Engineer: The surface this nanobody covers is a patch of helix and loop on a DUF7673 family protein, together with the last stretch of the chain shown.

The target, possibly one domain of that protein, is: MSKKPSAACVLQPHEPMLVQQAEWACRAKDATALAGPAYERLLSLVETGRDSGQLGGVAAFVAATVGLHHFDIYDLRALDVEHSDDVLVCLDAIRWGKCHIADLVPDGFARAYQAAVDWGYAAAV

The starting nanobody is: EVQLVESGGGVVQPGGSLRLSCVASRITYRLNLMAWYRQTPGNQRDWLATIFGFGYTFYADSVKGRFTVSRDNAKNTVYLQMNSLRPEDTALYYCRDLVRDYWGQGTLVTVSS

Modelled complex:
Amino acid sequence: MSKKPSAACVLQPHEPMLVQQAEWACRAKDATALAGPAYERLLSLVETGRDSGQLGGVAAFVAATVGLHHFDIYDLRALDVEHSDDVLVCLDAIRWGKCHIADLVPDGFARAYQAAVDWGYAAAV
Amino acid sequence: EVQLVESGGGVVQPGGSLRLSCVASRITYRLNLMAWYRQTPGNQRDWLATIFGFGYTFYADSVKGRFTVSRDNAKNTVYLQMNSLRPEDTALYYCRDLVRDYWGQGTLVTVSS
């Protein structure tokens, strides 16, 4: 039970910054590793799926990741759990900003652009 | 309604360079996904390059390595740098807003000796 707290341990917070930075780096790495597969699933869904209200929300998210449309955050309530989970995984990686999420999948920018075109958010070239 | 305005066209010799600019007529309209096209007489407009709002770019194979699309978001301006120009680059050059599907009026580039 008792560690002997020295006054130096209690009064020396100089190491918490290094521990915090290491913890955040780990979280960023883990989030980024999960985001590639999650983004791939969302891209594949809109590329192969049917027109439905649910797929419109996923397409809006994909377009938003490349700045071509807005994504209403309350649309998460309308998505099936597996799709909204993938959106949350992508958002976690996006907030850490280690790289652009579309760089985590093959041809991600071109695919996100095409999804935006298919859903009417941008003109085809 | 927004108008796109191209500028920077002119007459240059083969091997020369030009930089085209594209701006919106309304100061409050922020350019987003933008593209450059060109058109020769009797032909459809050909796509050359596209740039996303955050700077990612695509190019047609015909201009890769010679043309560079870029942007300055502080000036709300998109550019097309054209190097190593050839007579077949002679055309009317257009910018296009791919989100709202607006076109400019075009700026003429003539490459001749």
């Amino acid at each position: 039970m008792s560690k002997k707290p020295s006054a130096a341990c209690v009064l020396q917070p100089h190491e918490p910054m290094l521990v915090q930075q290491a913890e955040w780096a780990c979280r960023a790495k883990d989030a980024t590793a999960l985001a590639g597969p999650a983004y791939e699933r969302l891209l594949s869904l809109v590329e192969t799926g049917r027109d439905s209200g649910q797929l419109g929300g996923v397409a809006a998210f994909v377009a938003a990741t490349v700045g071509l449309h807005h994504f209403d955050i309350y649309d998460l309530r309308a998505l099936d759990v597996e799709h909204s989970d993938d959106v949350l995984v992508c958002l976690d990686a996006i907030r850490w900003g280690k790289c652009h999420i579309a760089d985590l999948v093959p041809d991600g920018f071109a695919r996100a652009y095409q999804a935006a075109v298919d859903w009417g958010y941008a003109a085809a070239v | 309604e927004v108008q796109l305005v191209e500028s920077g066209g002119g007459v240059v010799q083969p091997g020369g360079s030009l930089r085209l600019s594209c701006v919106a007529s309304r100061i409050t309209y922020r350019l987003n996904l933008m593209a450059w096209y060109r058109q020769t007489p009797g032909n459809q407009r050909d796509w050359l390059a596209t740039i996303f709002g955050f700077g990612y770019t695509f190019y047609a194979d015909s201009v890769k390595g010679r043309f560079t699309v870029s942007r300055d978001n502080a000036k709300n301006t998109v550019y097309l740098q054209m190097n190593s120009l050839r007579p077949e680059d002679t055309a009317l050059y257009y910018c296009r807003d791919l989100v709202r599907d607006y076109w400019g009026q075009g700026t003429l580039v003539t490459v001749s000796s």

How do they meet?

Analyst: Every structure and binding effect here is a computed prediction, not a measurement. Numbering runs sequentially along each chain, with no antibody scheme. In the binder's CDR1, N32 hydrogen-bonds to the backbone of target G67, and L33 rests against target L68 and Y113. The CDR2 aromatics F52, F54, Y56 and F58 together cover target V66, H100, F109 and A110. CDR3 and framework residues Y37 and W47 meet the target's tail, A123 to V125.

Engineer: The first trial combines N32->L and G55->D. Is that a gain or a loss for binding, in your view?

Analyst: Seemingly a large loss, as predicted. Binder N32 bonds to target G67, while G55 in CDR2 has no steady contact. The variant has no reliable pose. Leucine's side chain cannot hydrogen-bond, but either substitution could be responsible.

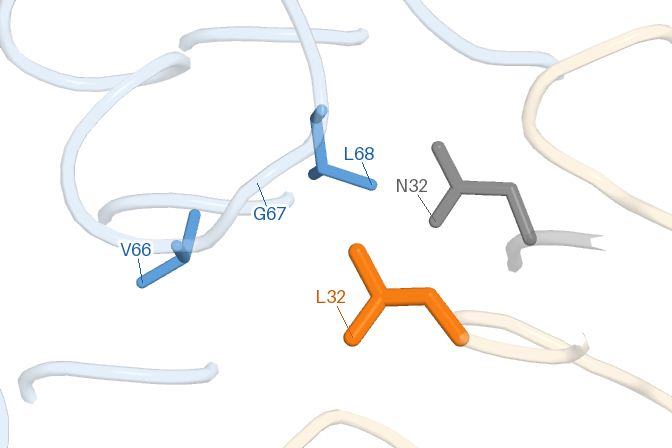
N32->L near target V66, G67 and L68, with the old side chain gray, the new one orange and target residues blue. Here and below, any dashes link polar atoms that lie close in one sampled model; the discussion ignores those that don't recur across predictions.

Engineer: Does N32->G with L98->K weaken the interaction?

Analyst: Yes, the predicted interaction is far weaker, and the binder's placement becomes uncertain. L98 in CDR3 pairs backbones with target A123 and lies against A123 and V125. Lysine brings charge to that nonpolar spot while glycine deletes the N32 amide, and both may hurt.

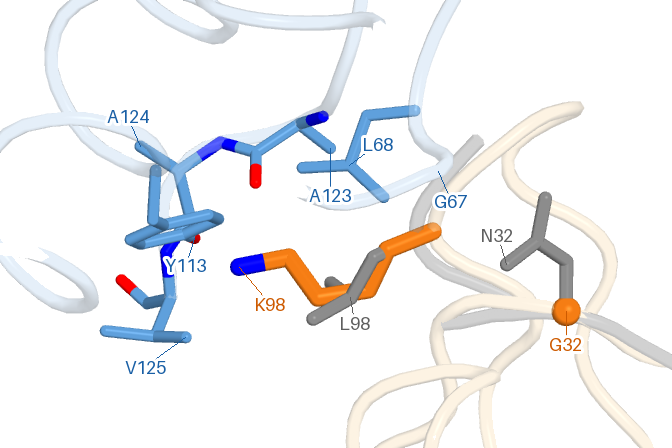
N32->G and L98->K, laid onto the earlier pose, near target G67, A123 and V125.

Engineer: Would N32->R with F54->G be a gain or a loss?

Analyst: A large computed loss, with no dependable pose. Glycine removes the ring touching target V66, H100 and F109, and arginine puts a long, charged side chain in place of the amide by target G67. Their effects can't be separated.

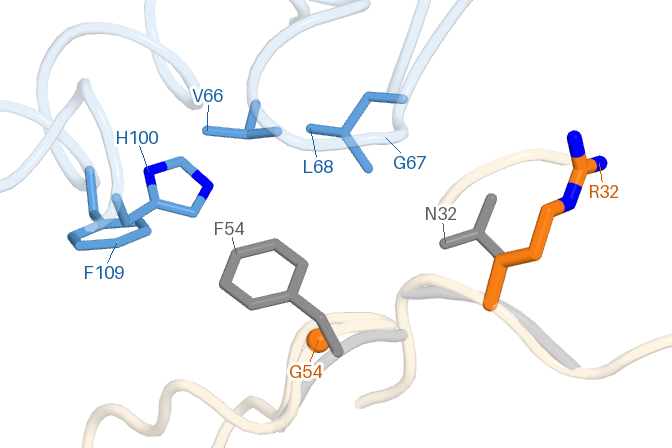
N32->R and F54->G, laid onto the earlier pose, near target V66, G67, H100 and F109.

Engineer: Would dropping F54->V from consideration mean missing a better binder?

Analyst: No, predicted binding falls far below the running best, and no clear pose emerges. Valine is hydrophobic too, but in this design it may be too small to replace the ring against target V66, H100 and F109.

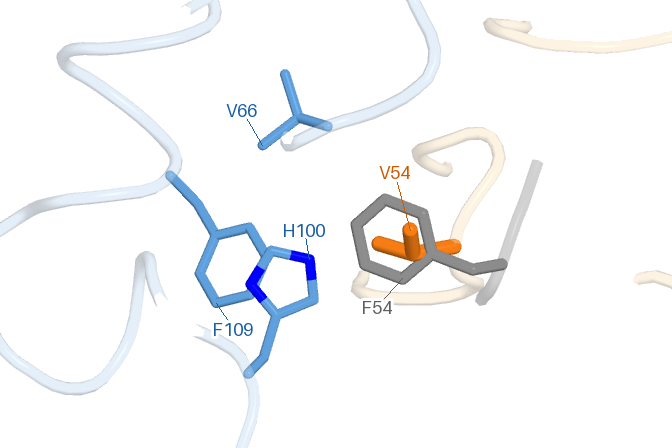
F54->V, laid onto the earlier pose, beside target V66, H100 and F109.

Engineer: How do you read L98->I, as a gain or a loss?

Analyst: Apparently a large loss in modelled binding. The leucine contacts with target A123 and V125 give way to an uncertain placement. Isoleucine branches nearer the backbone, which might disturb the backbone hydrogen bond to A123.

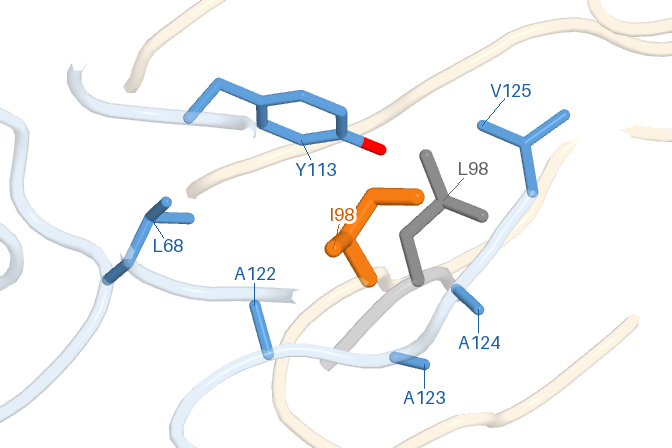
L98->I beside the target's tail, A122 to V125.

Engineer: Does L33->G weaken the interaction?

Analyst: Yes, severely in the prediction, and the binder finds no settled position. Glycine leaves no side chain to cover target L68 and Y113, and may also loosen CDR1.

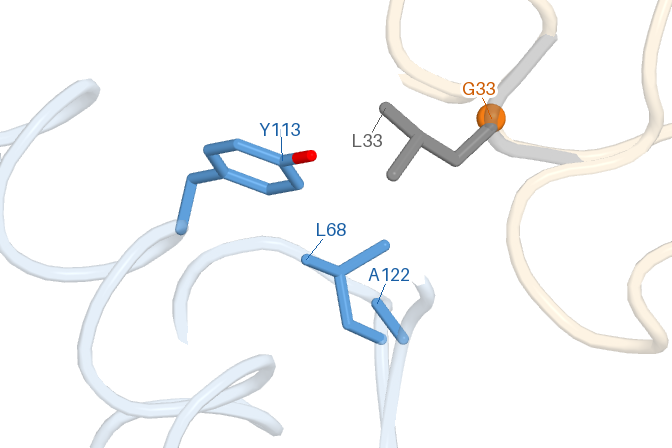
L33->G, laid onto the earlier pose, near target L68, Y113 and A122.

Engineer: Would N32->L together with L33->G be a gain or a loss?

Analyst: A large predicted loss, again without a trustworthy pose. The amide that bonds to target G67 goes, as does the side chain against target L68 and Y113. L33->G is already damaging alone, so this says little about N32.

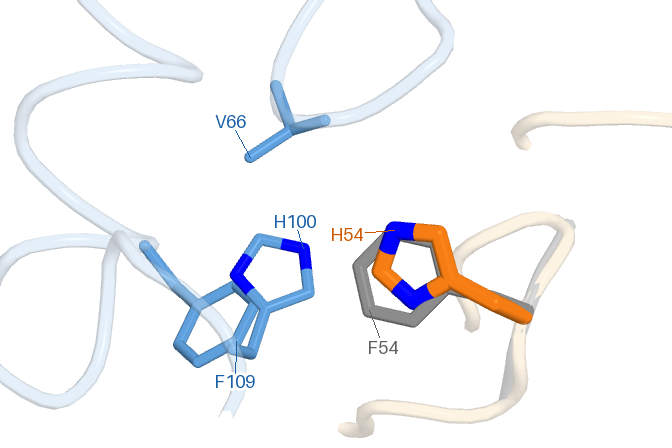
N32->L and L33->G near target G67, L68 and Y113.

Engineer: If I pass over F54->H, do I miss a better binder?

Analyst: No, expected binding declines steeply, and the pose is unresolved. Histidine keeps a ring, but a smaller, more polar one, which may suit target V66, H100 and F109 less well.

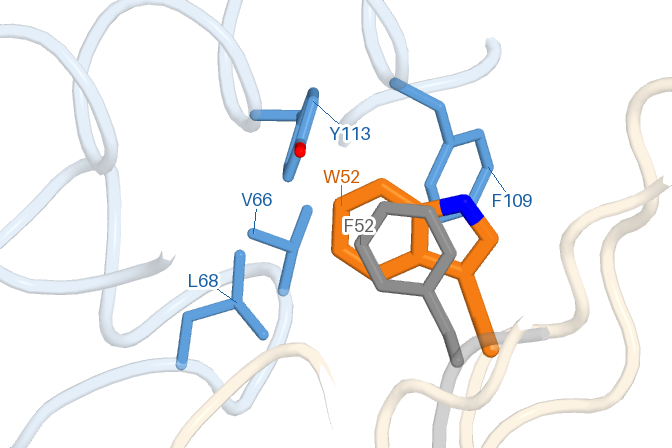
F54->H, laid onto the earlier pose, beside target V66, H100 and F109.

Engineer: In your view, is F52->W a gain or a loss?

Analyst: Seemingly a heavy loss in computed binding. Binder F52 sits against target V66, whereas the variant can't be placed reliably. The larger indole may not fit.

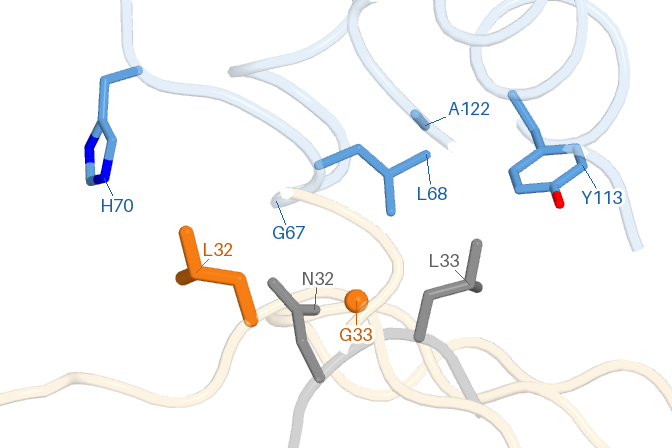
F52->W among target V66, L68, F109 and Y113.

Engineer: Does F54->Y weaken the interaction?

Analyst: Yes, it is predicted to weaken greatly, leaving no convincing pose. Tyrosine adds only a hydroxyl, so the site formed by target V66, H100 and F109 may tolerate extra length or polarity poorly. The starting design remains the running best.

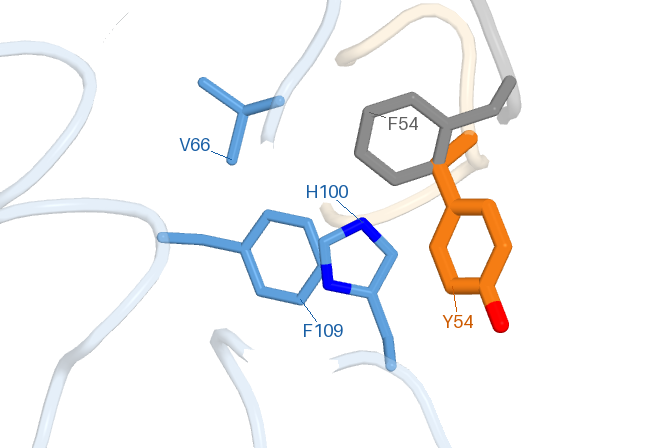
F54->Y beside target V66, H100 and F109.

Engineer: Would T50->F be a gain or a loss?

Analyst: A large predicted gain, and it becomes the running best. T50 in CDR2 only grazes target V125, while phenylalanine lies against both Y113 and V125. It probably fills a hydrophobic gap between helix and tail, outweighing the contact that binder D101 loses with target A123.

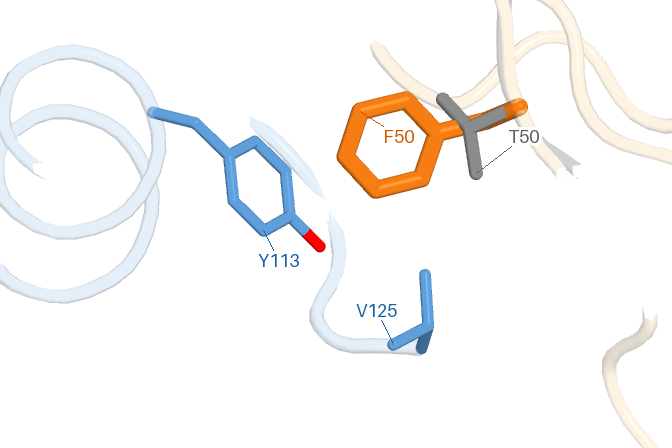
T50->F beside target Y113 and V125.

Engineer: With F50 in place, would skipping F54->V mean missing a better binder?

Analyst: Yes, keep it; predicted binding improves, making this the running best. Here F54 touches target V66 and H100, and valine touches H100 and F109 instead, while binder L98 stops resting against target A123. The same substitution fares very badly in the starting design, so F50 may anchor the binder well enough to allow a smaller residue.

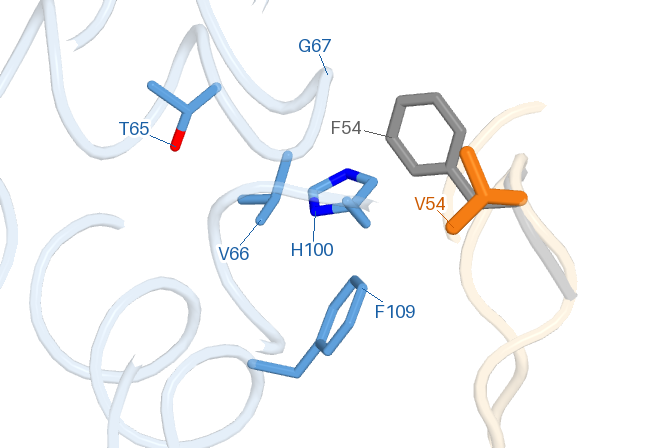
F54->V near target V66, H100 and F109.

Engineer: Do you see V54->Y with Y56->M as a gain or a loss?

Analyst: A loss, going by the prediction. Tyrosine at 54 keeps target H100 but loses F109. Methionine at 56 maintains that position's contact with F109, and binder F52 gains target Y113. A poorer fit at 54 is plausible, but the trial doesn't isolate it.

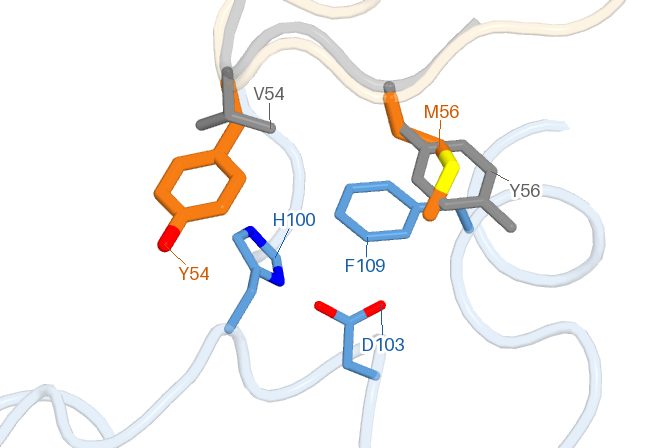
V54->Y and Y56->M near target H100, D103 and F109.

Engineer: Does V99->I weaken the interaction?

Analyst: No, the modelled interaction is essentially unaffected. V99 in CDR3 touches target L68, and isoleucine also reaches A122, to no evident benefit. The running best keeps valine.

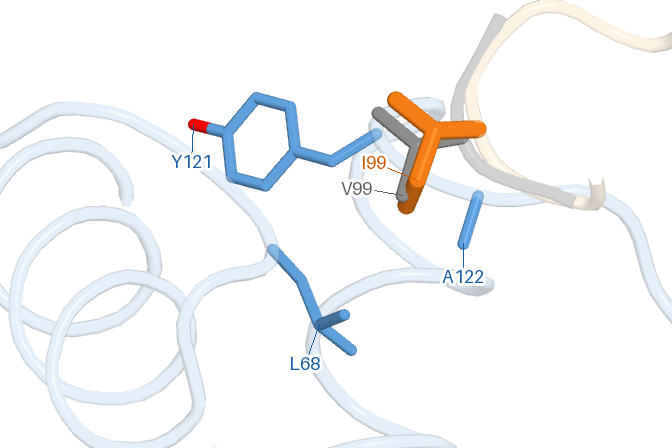
V99->I near target L68, Y121 and A122.

Engineer: Would F50->L with Y56->H be a gain or a loss?

Analyst: A computed gain, and both enter the running best. Leucine keeps target Y113 but gives up V125, and histidine sits on target F109 as tyrosine does. Binder F52 gains target Y113, and binder L98 settles back against target A123. Smaller side chains may let their neighbours seat better, though neither substitution can be credited alone.

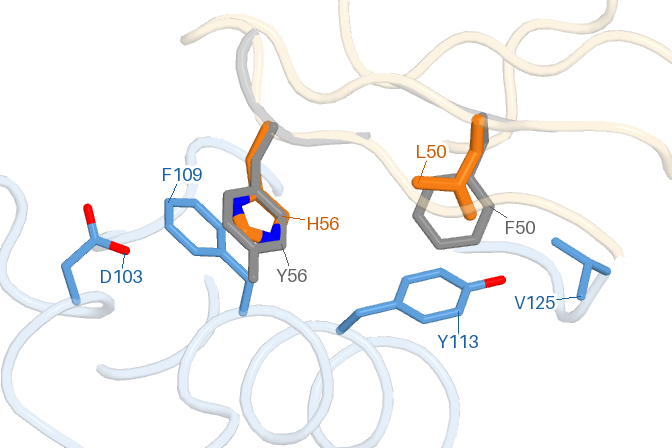
F50->L and Y56->H near target D103, F109, Y113 and V125.

Engineer: Would leaving out F52->L mean missing a better binder?

Analyst: No, leave it out; predicted binding drops sharply. F52 spans target V66, F109 and Y113, while leucine reaches only F109. Binder V54 loses target H100 and binder V99 loses target L68, although binder L50 picks up target V125. The ring seems to support the fit of the wider interface.

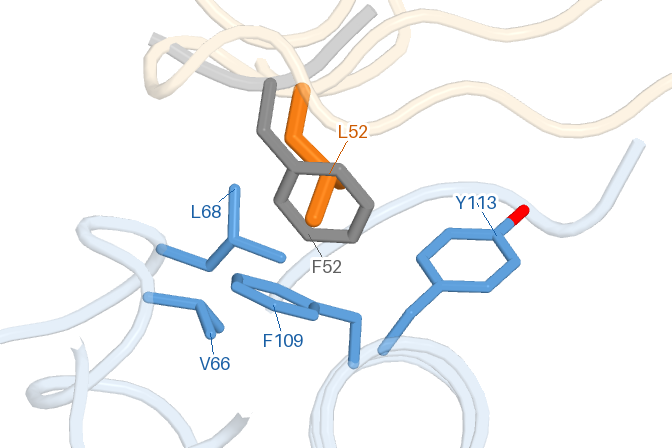
F52->L among target V66, L68, F109 and Y113.

Engineer: And on this running best, is V99->I a gain or a loss?

Analyst: Seemingly neither; the prediction is a wash. Isoleucine again keeps target L68 and adds A122, and binder F52 now touches L68 too. The added contacts don't explain the flat result, and valine stays.

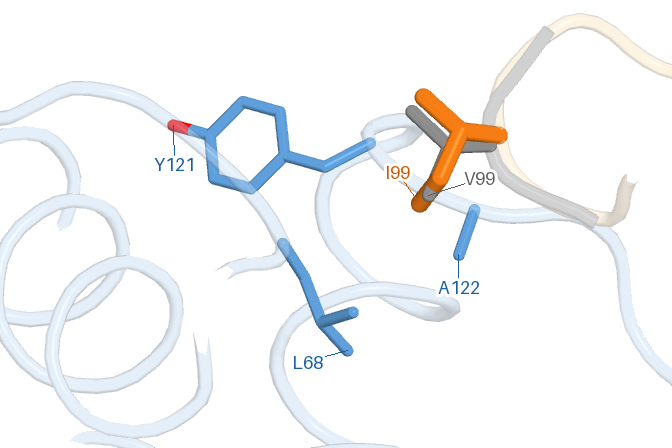
V99->I beside target L68, Y121 and A122.

Engineer: Which design is best overall?

Analyst: The one carrying T50->L, F54->V and Y56->H. It is predicted to bind far better than the start, and its interface is modelled with confidence.

Its sequence is: EVQLVESGGGVVQPGGSLRLSCVASRITYRLNLMAWYRQTPGNQRDWLALIFGVGHTFYADSVKGRFTVSRDNAKNTVYLQMNSLRPEDTALYYCRDLVRDYWGQGTLVTVSS

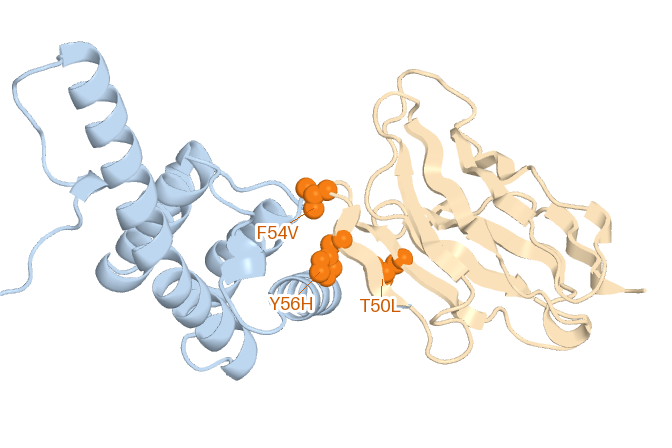
The whole final complex, with the target pale blue, the binder pale orange and the side chains from T50->L, F54->V and Y56->H as orange spheres.

Engineer: So what does this target want from a binder?

Analyst: The predictions favor closely sized hydrophobic side chains in CDR2. Binder position 50 does well with leucine or phenylalanine reaching target Y113. Position 52 favors phenylalanine across target V66, F109 and Y113, with tryptophan and leucine both far worse. At 54, valine beats phenylalanine only after 50 is enlarged, and variants with glycine, histidine or tyrosine there all lose. Binder H56 and F58 complete the cover over target F109.

Outside CDR2, they favor keeping binder L33 against target L68 and Y113, and binder L98 along the tail, avoiding glycine at 33 and even isoleucine at 98. Binder N32 is prudent to keep for its bond to target G67, although it is never changed alone. Binder R96 and W47 also hold the tail but go untested, while isoleucine at 99 brings no predicted benefit.